# An antibody Fv against a Hyphomicrobiales deaminase

The antibody covered a surface of loops and helices, mixing aromatic and charged side chains, on a CMP/dCMP-type deaminase domain-containing protein from Hyphomicrobiales. All structures and binding outcomes here were computed, and none has experimental support.

Target: MNDTELMALAQRAAGGSPNRVRQVGAAVFLCDGGEPIAACNTFPAGVADLDWRHEGDGRFVWIEHAERNAVYAAARAGRALDGATLATSFFPCIDCARAIVQTGIVRLVTPEPALEDPVWGTAFLRSRVILEEGGVELAFL

Starting design: VH: QITLKESGPTLVKPTQTLTLTCTVSGFDLIYSEINWIRQPPGKALEWLGVITSDGDTAYNAAFMSRLTITKDNSKNQVVLTMNNMDPVDTATYYCANSLSDRYLVGFEYWGQGTLVTVSS VL: DIQMTQSPSSLSASVGDRVTITCKASQDISIKLAWYQQKPGKAPKLLIYDASTRLTGVPDRFSGSGYGTDFTFTISSLQPEDIATYFCQQFKKGPLTFGQGTKLEIK

Predicted starting complex, target first:
Amino acid sequence: MNDTELMALAQRAAGGSPNRVRQVGAAVFLCDGGEPIAACNTFPAGVADLDWRHEGDGRFVWIEHAERNAVYAAARAGRALDGATLATSFFPCIDCARAIVQTGIVRLVTPEPALEDPVWGTAFLRSRVILEEGGVELAFL
Amino acid sequence: QITLKESGPTLVKPTQTLTLTCTVSGFDLIYSEINWIRQPPGKALEWLGVITSDGDTAYNAAFMSRLTITKDNSKNQVVLTMNNMDPVDTATYYCANSLSDRYLVGFEYWGQGTLVTVSS
Amino acid sequence: DIQMTQSPSSLSASVGDRVTITCKASQDISIKLAWYQQKPGKAPKLLIYDASTRLTGVPDRFSGSGYGTDFTFTISSLQPEDIATYFCQQFKKGPLTFGQGTKLEIK
Repeated sequence: MNDTELMALAQRAAGGSPNRVRQVGAAVFLCDGGEPIAACNTFPAGVADLDWRHEGDGRFVWIEHAERNAVYAAARAGRALDGATLATSFFPCIDCARAIVQTGIVRLVTPEPALEDPVWGTAFLRSRVILEEGGVELAFL
Repeated sequence: QITLKESGPTLVKPTQTLTLTCTVSGFDLIYSEINWIRQPPGKALEWLGVITSDGDTAYNAAFMSRLTITKDNSKNQVVLTMNNMDPVDTATYYCANSLSDRYLVGFEYWGQGTLVTVSS
Repeated sequence: DIQMTQSPSSLSASVGDRVTITCKASQDISIKLAWYQQKPGKAPKLLIYDASTRLTGVPDRFSGSGYGTDFTFTISSLQPEDIATYFCQQFKKGPLTFGQGTKLEIK
């Protein structure tokens, strides 16, 4: 599966997100040769999608990131992520960058990070540093 | 209910230091980026700077030499300090937050604003 | 710095009219543009982000479009409560910069 096909899966997965601000998708192609795993930013399984949970900082409390949902789905399926390729529809945050490194993912297909953003640029730069030092190849689409 | 409120209003003399406190409620500062923005009378809004959820700061270069933003997460307070005030710094000052997941979508919540007057 | 230039600076229109305001960036900002409404003595209110996405609770009569450097804000049918100053803001690059505003009045 090439980078463009994997990104298309991530982008389609974003459409399932109930988040009201930024819908994000992730898709991982594992070395076991099985079907890719796709995920979006959404409430954890069994956690209720209530209007007040979207308000204010609620989405940071109640909604899990697409990247980590893909990692957790692989873990629940007993499928190893070592050597895998991940595509994300949005550049990962610091927390997700650490998860990507620690699971053994070696290649990330993702949009260019907004490094010039005065609010988020430093966080994206730190995410990039974590990924690069962790040996994750970045492929920008 | 999300609220932000700037201290003041404030009258300062030229060369004095301005200190403004933004007190927030309805959210934790560990999830938010607090921006300071001002509006001189009859003029466009000017972005001054931001303190991020992690406590990093970024400043508009036009003000960077005189500007410091700090916060105390446990008190829900963000503090703007601006040295060497001049009459051209007279404006309404706002604190505003961006509660974006990892991307600034705009300033969703604003304080009511506080008038800062700089005159002799 | 990225300069944001709005047109017109002021506008007078009748209730029910279609109102169009433009915003031009001095360099490419992709879709990283927001539109605000500000009533006298009040803080700005975010209406539209990413050039065309309405914030939850913003009426359908407000819309935005554009990409790159040229952006348009439209009120499809002007209402009395829409009297305000409207301005754009870019989010591409620091420092974050605002348009000078368009003052909208009912004639």

Numbering runs sequentially along each chain. Antibody residues are marked heavy-chain or light-chain, and other numbered residues belong to the target. Each mutant was built on the running best, initially the starting design.

## The CDR3 loops and heavy-chain CDR2

The mutant with heavy-chain E108W and light-chain K93H was predicted to perform worse against the target than the running best. Heavy-chain Glu108 had formed a salt bridge with target Arg59, and light-chain Lys93 had rested against target Glu116. The mutant could not be placed reliably, so the loss of complementary charges was only a possible cause.

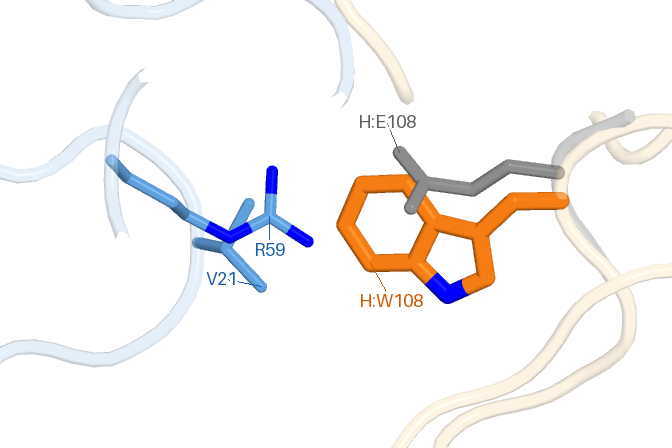
Heavy-chain E108W laid onto the earlier pose near Val21 and Arg59, with the old side chain gray, the new one orange and target residues blue. Dashes in these pictures mark polar contacts in a single prediction; the description keeps to bonds found in a majority of the models.

Heavy-chain S100G with R102Y gave a better predicted binder, and both mutations were kept. Heavy-chain Gly100 made a backbone hydrogen bond to Arg59. Heavy-chain Tyr102 gave up the arginine's salt bridge to Glu67 and its contacts with Phe90 and Phe91, but still hydrogen-bonded to His65 and packed against His65, Phe124 and now Cys93. A neutral ring may have suited this aromatic patch, although neither mutation was tested alone.

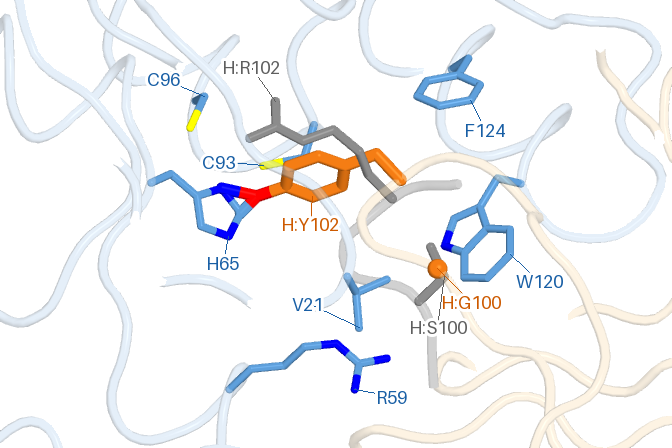
Heavy-chain R102Y and S100G with target Val21, Arg59, His65, Cys93 and Phe124.

With heavy-chain D56E and L104F, predicted recognition of the target was poorer. The longer glutamate preserved the salt bridge to Arg126. Heavy-chain Phe104 still touched Val119 but lacked the leucine's contact with Trp120 and backbone hydrogen bond to Asp117, suggesting that the ring fitted less well beside this target loop.

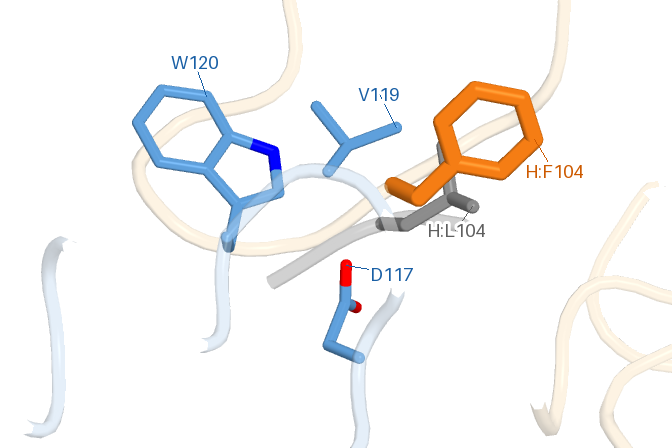
Heavy-chain L104F beside target Asp117, Val119 and Trp120.

In silico, the affinity of the heavy-chain T52S and Y102R mutant declined sharply relative to the running best. No dependable pose emerged. Heavy-chain Thr52 had only grazed Val119, so removing the tyrosine from His65, Cys93 and Phe124 seemed the likelier cause.

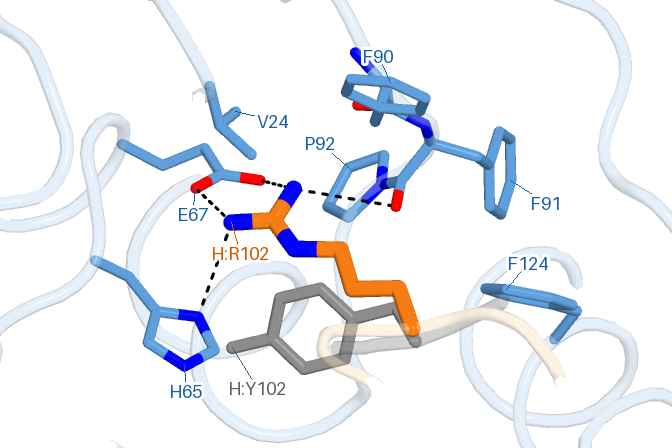
Heavy-chain Y102R among target His65, Glu67, Phe90, Phe91 and Phe124.

The modeled complex suggested that heavy-chain S53R with light-chain F91V tightened binding, and this mutant became the running best. Heavy-chain Ser53 had made no lasting contact, whereas arginine reached Phe60 and Trp120, plausibly because its long, flat-tipped cationic side chain suits aromatic rings. Light-chain Val91 lost the phenylalanine's faint contact with Asp117, and light-chain Asp50 lost its salt bridge to Arg22.

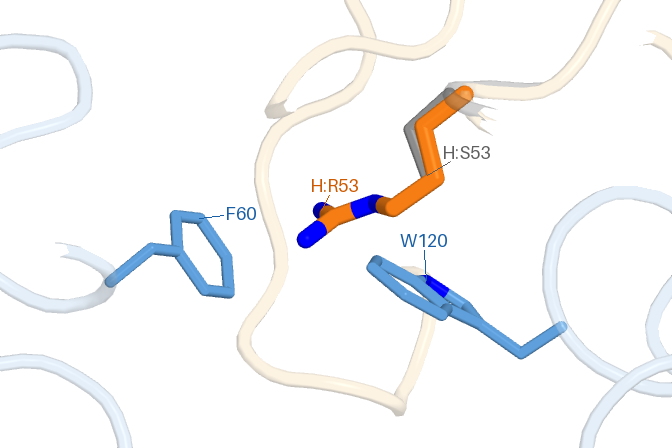
Heavy-chain S53R with target Phe60 and Trp120.

Carrying heavy-chain L104A and light-chain G94Y, the binder fell far short of the running best in predicted binding. Its placement was uncertain. Heavy-chain Leu104 had packed against Val119, which alanine would reach less easily, and a tyrosine replacing light-chain Gly94 may have crowded Glu116 and Pro118.

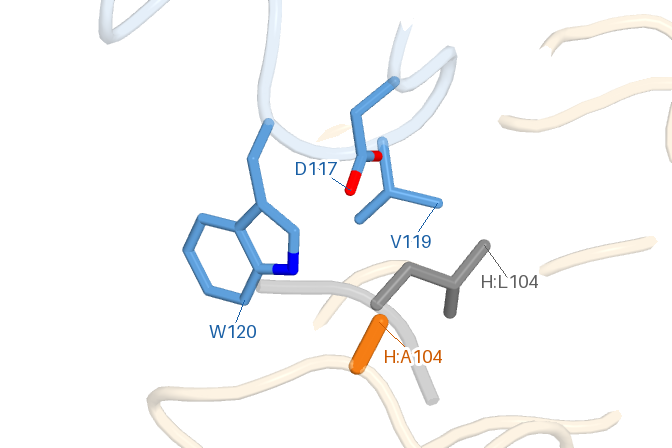
Heavy-chain L104A laid onto the earlier pose near target Asp117, Val119 and Trp120.

## Around the target's aromatic patch

Against the target, the heavy-chain E33I and Y102M mutant was predicted to perform on par with the running best, and it was not carried forward. Isoleucine kept the glutamate's contacts with Val119 and Trp120. Methionine kept the tyrosine's packing against Cys93, Trp120 and Phe124, while heavy-chain Asp101 took over contact with Phe60 and His65. A flexible hydrophobic side chain apparently could replace the ring in this setting.

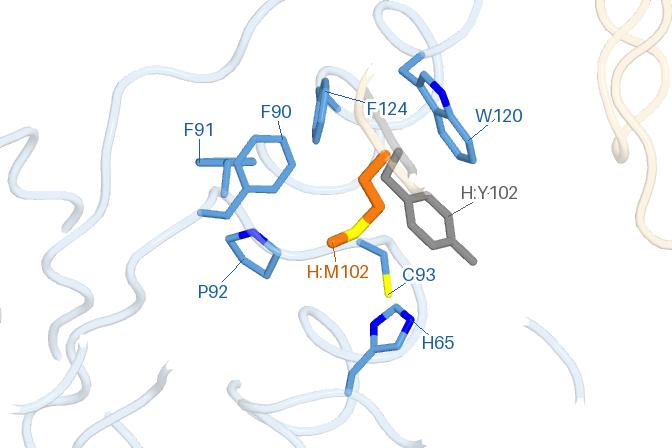
Heavy-chain Y102M among target His65, Phe90, Cys93, Trp120 and Phe124.

Heavy-chain R53I with Y102F gave a far worse predicted binder. Phenylalanine touched the same residues as tyrosine, but the short, branched isoleucine lost the arginine's hold on Phe60 and Trp120. This pointed to heavy-chain position 53, although a cost from removing the tyrosine hydroxyl could not be excluded.

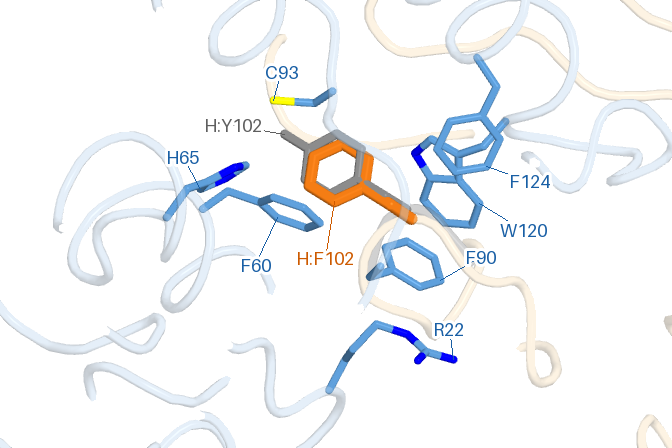
Heavy-chain Y102F among target Phe60, His65, Cys93, Trp120 and Phe124.

In the heavy-chain G100Q and L104Y mutant, computed recognition was much poorer. Glutamine only brushed the target, without the glycine's backbone hydrogen bond to Arg59. Tyrosine lay against Val119 and Trp120 but lost the leucine's backbone bond to Asp117. The added bulk may have displaced the backbone of heavy-chain CDR3.

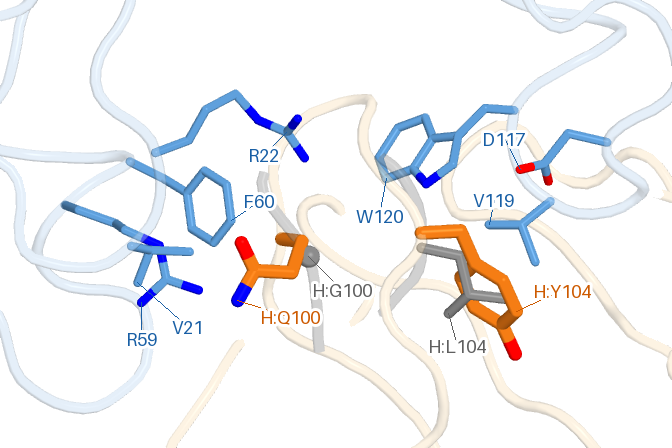
Heavy-chain L104Y and G100Q with target Arg59, Phe60, Asp117, Val119 and Trp120.

With heavy-chain Y102I and Y103V, modeled affinity declined relative to the running best. Isoleucine retained Cys93, Trp120 and Phe124 and added Phe90, but no longer reached Phe60 or His65. Valine kept Phe90 and added Phe124. The smaller branched side chains perhaps filled the patch less completely than the rings.

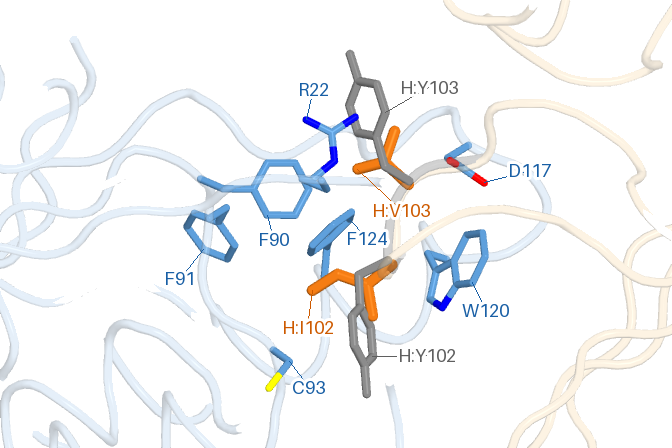
Heavy-chain Y102I and Y103V with target Phe90, Cys93, Trp120 and Phe124.

## Heavy-chain CDR1 and the surface around target Arg59

Modeling suggested that heavy-chain D28S with G100S tightened binding, and both mutations were carried forward. Heavy-chain Ser28 kept the backbone hydrogen bond to Asp57 while removing a negative charge beside it, probably easing repulsion. Heavy-chain Ser100, the starting residue, made only glancing contacts, and heavy-chain Leu99 supplied the backbone bond to Arg59 in place of the glycine.

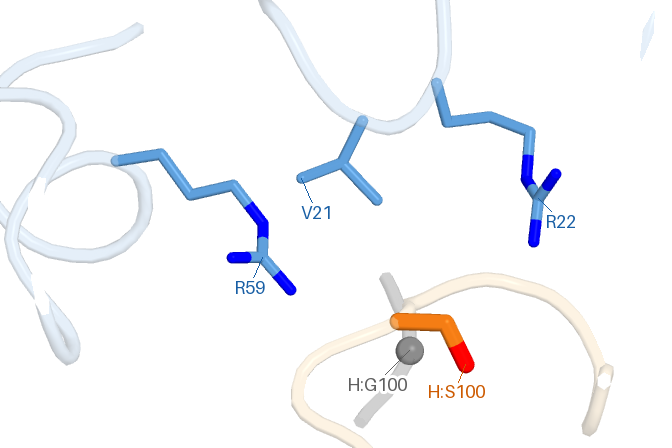
Heavy-chain G100S near target Val21, Arg22 and Arg59.

The binder carrying heavy-chain S100E and light-chain G94K was predicted to underperform the running best by a wide margin. It had no convincing pose, even though each new charge was opposite to a nearby target charge. Glutamate may have lacked room near Arg22 and Arg59, or lysine may have disturbed the backbone hydrogen bond between light-chain Gly94 and target Glu116.

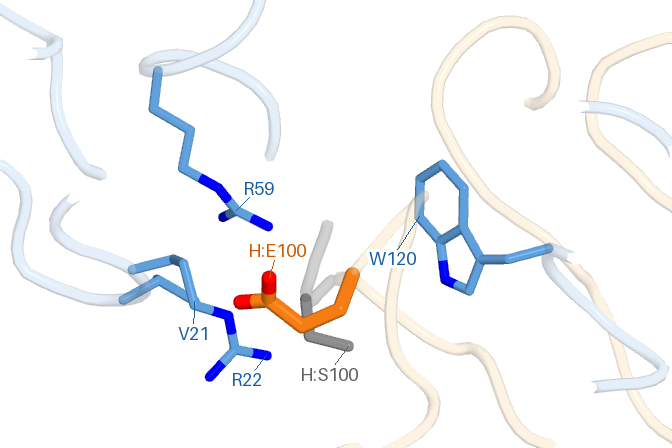
Heavy-chain S100E laid onto the earlier pose near target Val21, Arg22, Arg59 and Trp120.

The heavy-chain N35L and S100P mutant was predicted to perform worse against the target than the running best. Leucine, like asparagine, only skimmed Val119, while proline settled against Val21. Elsewhere, light-chain Gly94 lost its bond to Glu116 and heavy-chain Val50 left Pro118. Proline's rigidity may have shifted the fit, but the local contacts did not explain the decline.

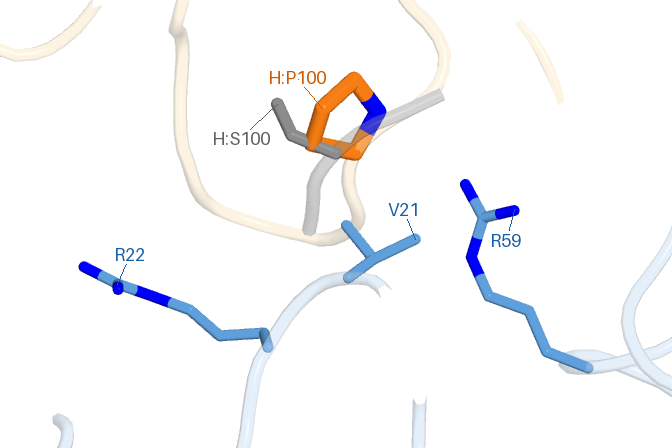
Heavy-chain S100P near target Val21, Arg22 and Arg59.

## Heavy-chain contacts with target Pro118 and Phe90

Heavy-chain V50D with Y102L made a much worse binder in the predictions, with no trustworthy pose. Heavy-chain Val50 had packed against Pro118, a nonpolar contact likely to suit aspartate poorly. In the running best, heavy-chain Tyr102 had by then shifted onto Arg22, Val24 and Phe90, packing that leucine may not have reproduced.

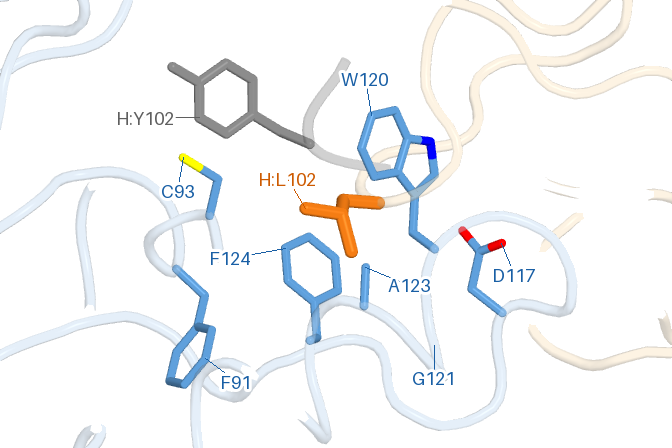
Heavy-chain Y102L laid onto the earlier pose near target Phe91, Cys93, Trp120 and Phe124.

## The whole interface

The best design overall carried heavy-chain D28S, S53R and R102Y with light-chain F91V. Its predicted binding was far better than that of the start, and its interface was modeled with moderate confidence.

Final design: VH: QITLKESGPTLVKPTQTLTLTCTVSGFSLIYSEINWIRQPPGKALEWLGVITRDGDTAYNAAFMSRLTITKDNSKNQVVLTMNNMDPVDTATYYCANSLSDYYLVGFEYWGQGTLVTVSS VL: DIQMTQSPSSLSASVGDRVTITCKASQDISIKLAWYQQKPGKAPKLLIYDASTRLTGVPDRFSGSGYGTDFTFTISSLQPEDIATYFCQQVKKGPLTFGQGTKLEIK

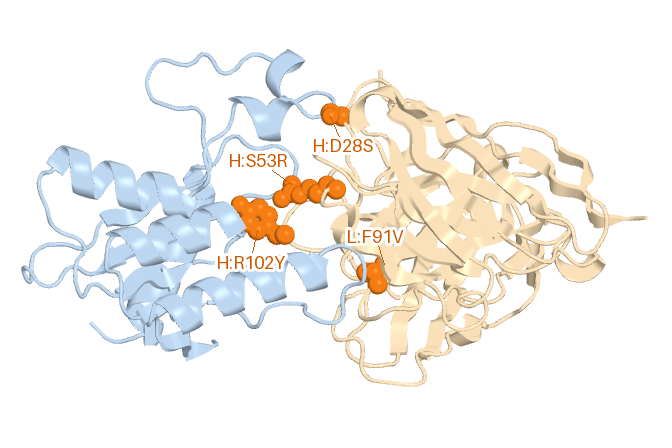
The final complex, with the target pale blue, the binder pale orange and side chains that differ from the start as orange spheres.

Because mutations came in pairs, preferences at single positions remained inferences. In heavy-chain CDR3, the predictions favored serine or glycine at 100, tyrosines at 102 and 103 against target Arg22 and Phe90, and leucine at 104 beside Asp117 and Val119. Methionine at heavy-chain 102 was tolerated in one pairing. Elsewhere they favored a neutral heavy-chain residue 28 near Asp57, heavy-chain Arg53 reaching Trp120, nonpolar heavy-chain Val50 on Pro118, and light-chain Lys93 and Gly94 against target Glu116. Heavy-chain Tyr31 on Phe60 and the salt bridge from heavy-chain Asp56 to Arg126 appeared in both the starting and final interfaces.

The predictions disfavored mutants with long side chains or proline at heavy-chain 100, a return to arginine at 102, alanine or aromatic rings at 104, isoleucine at 53 or an acid at 50, as well as those with a large residue replacing light-chain Gly94.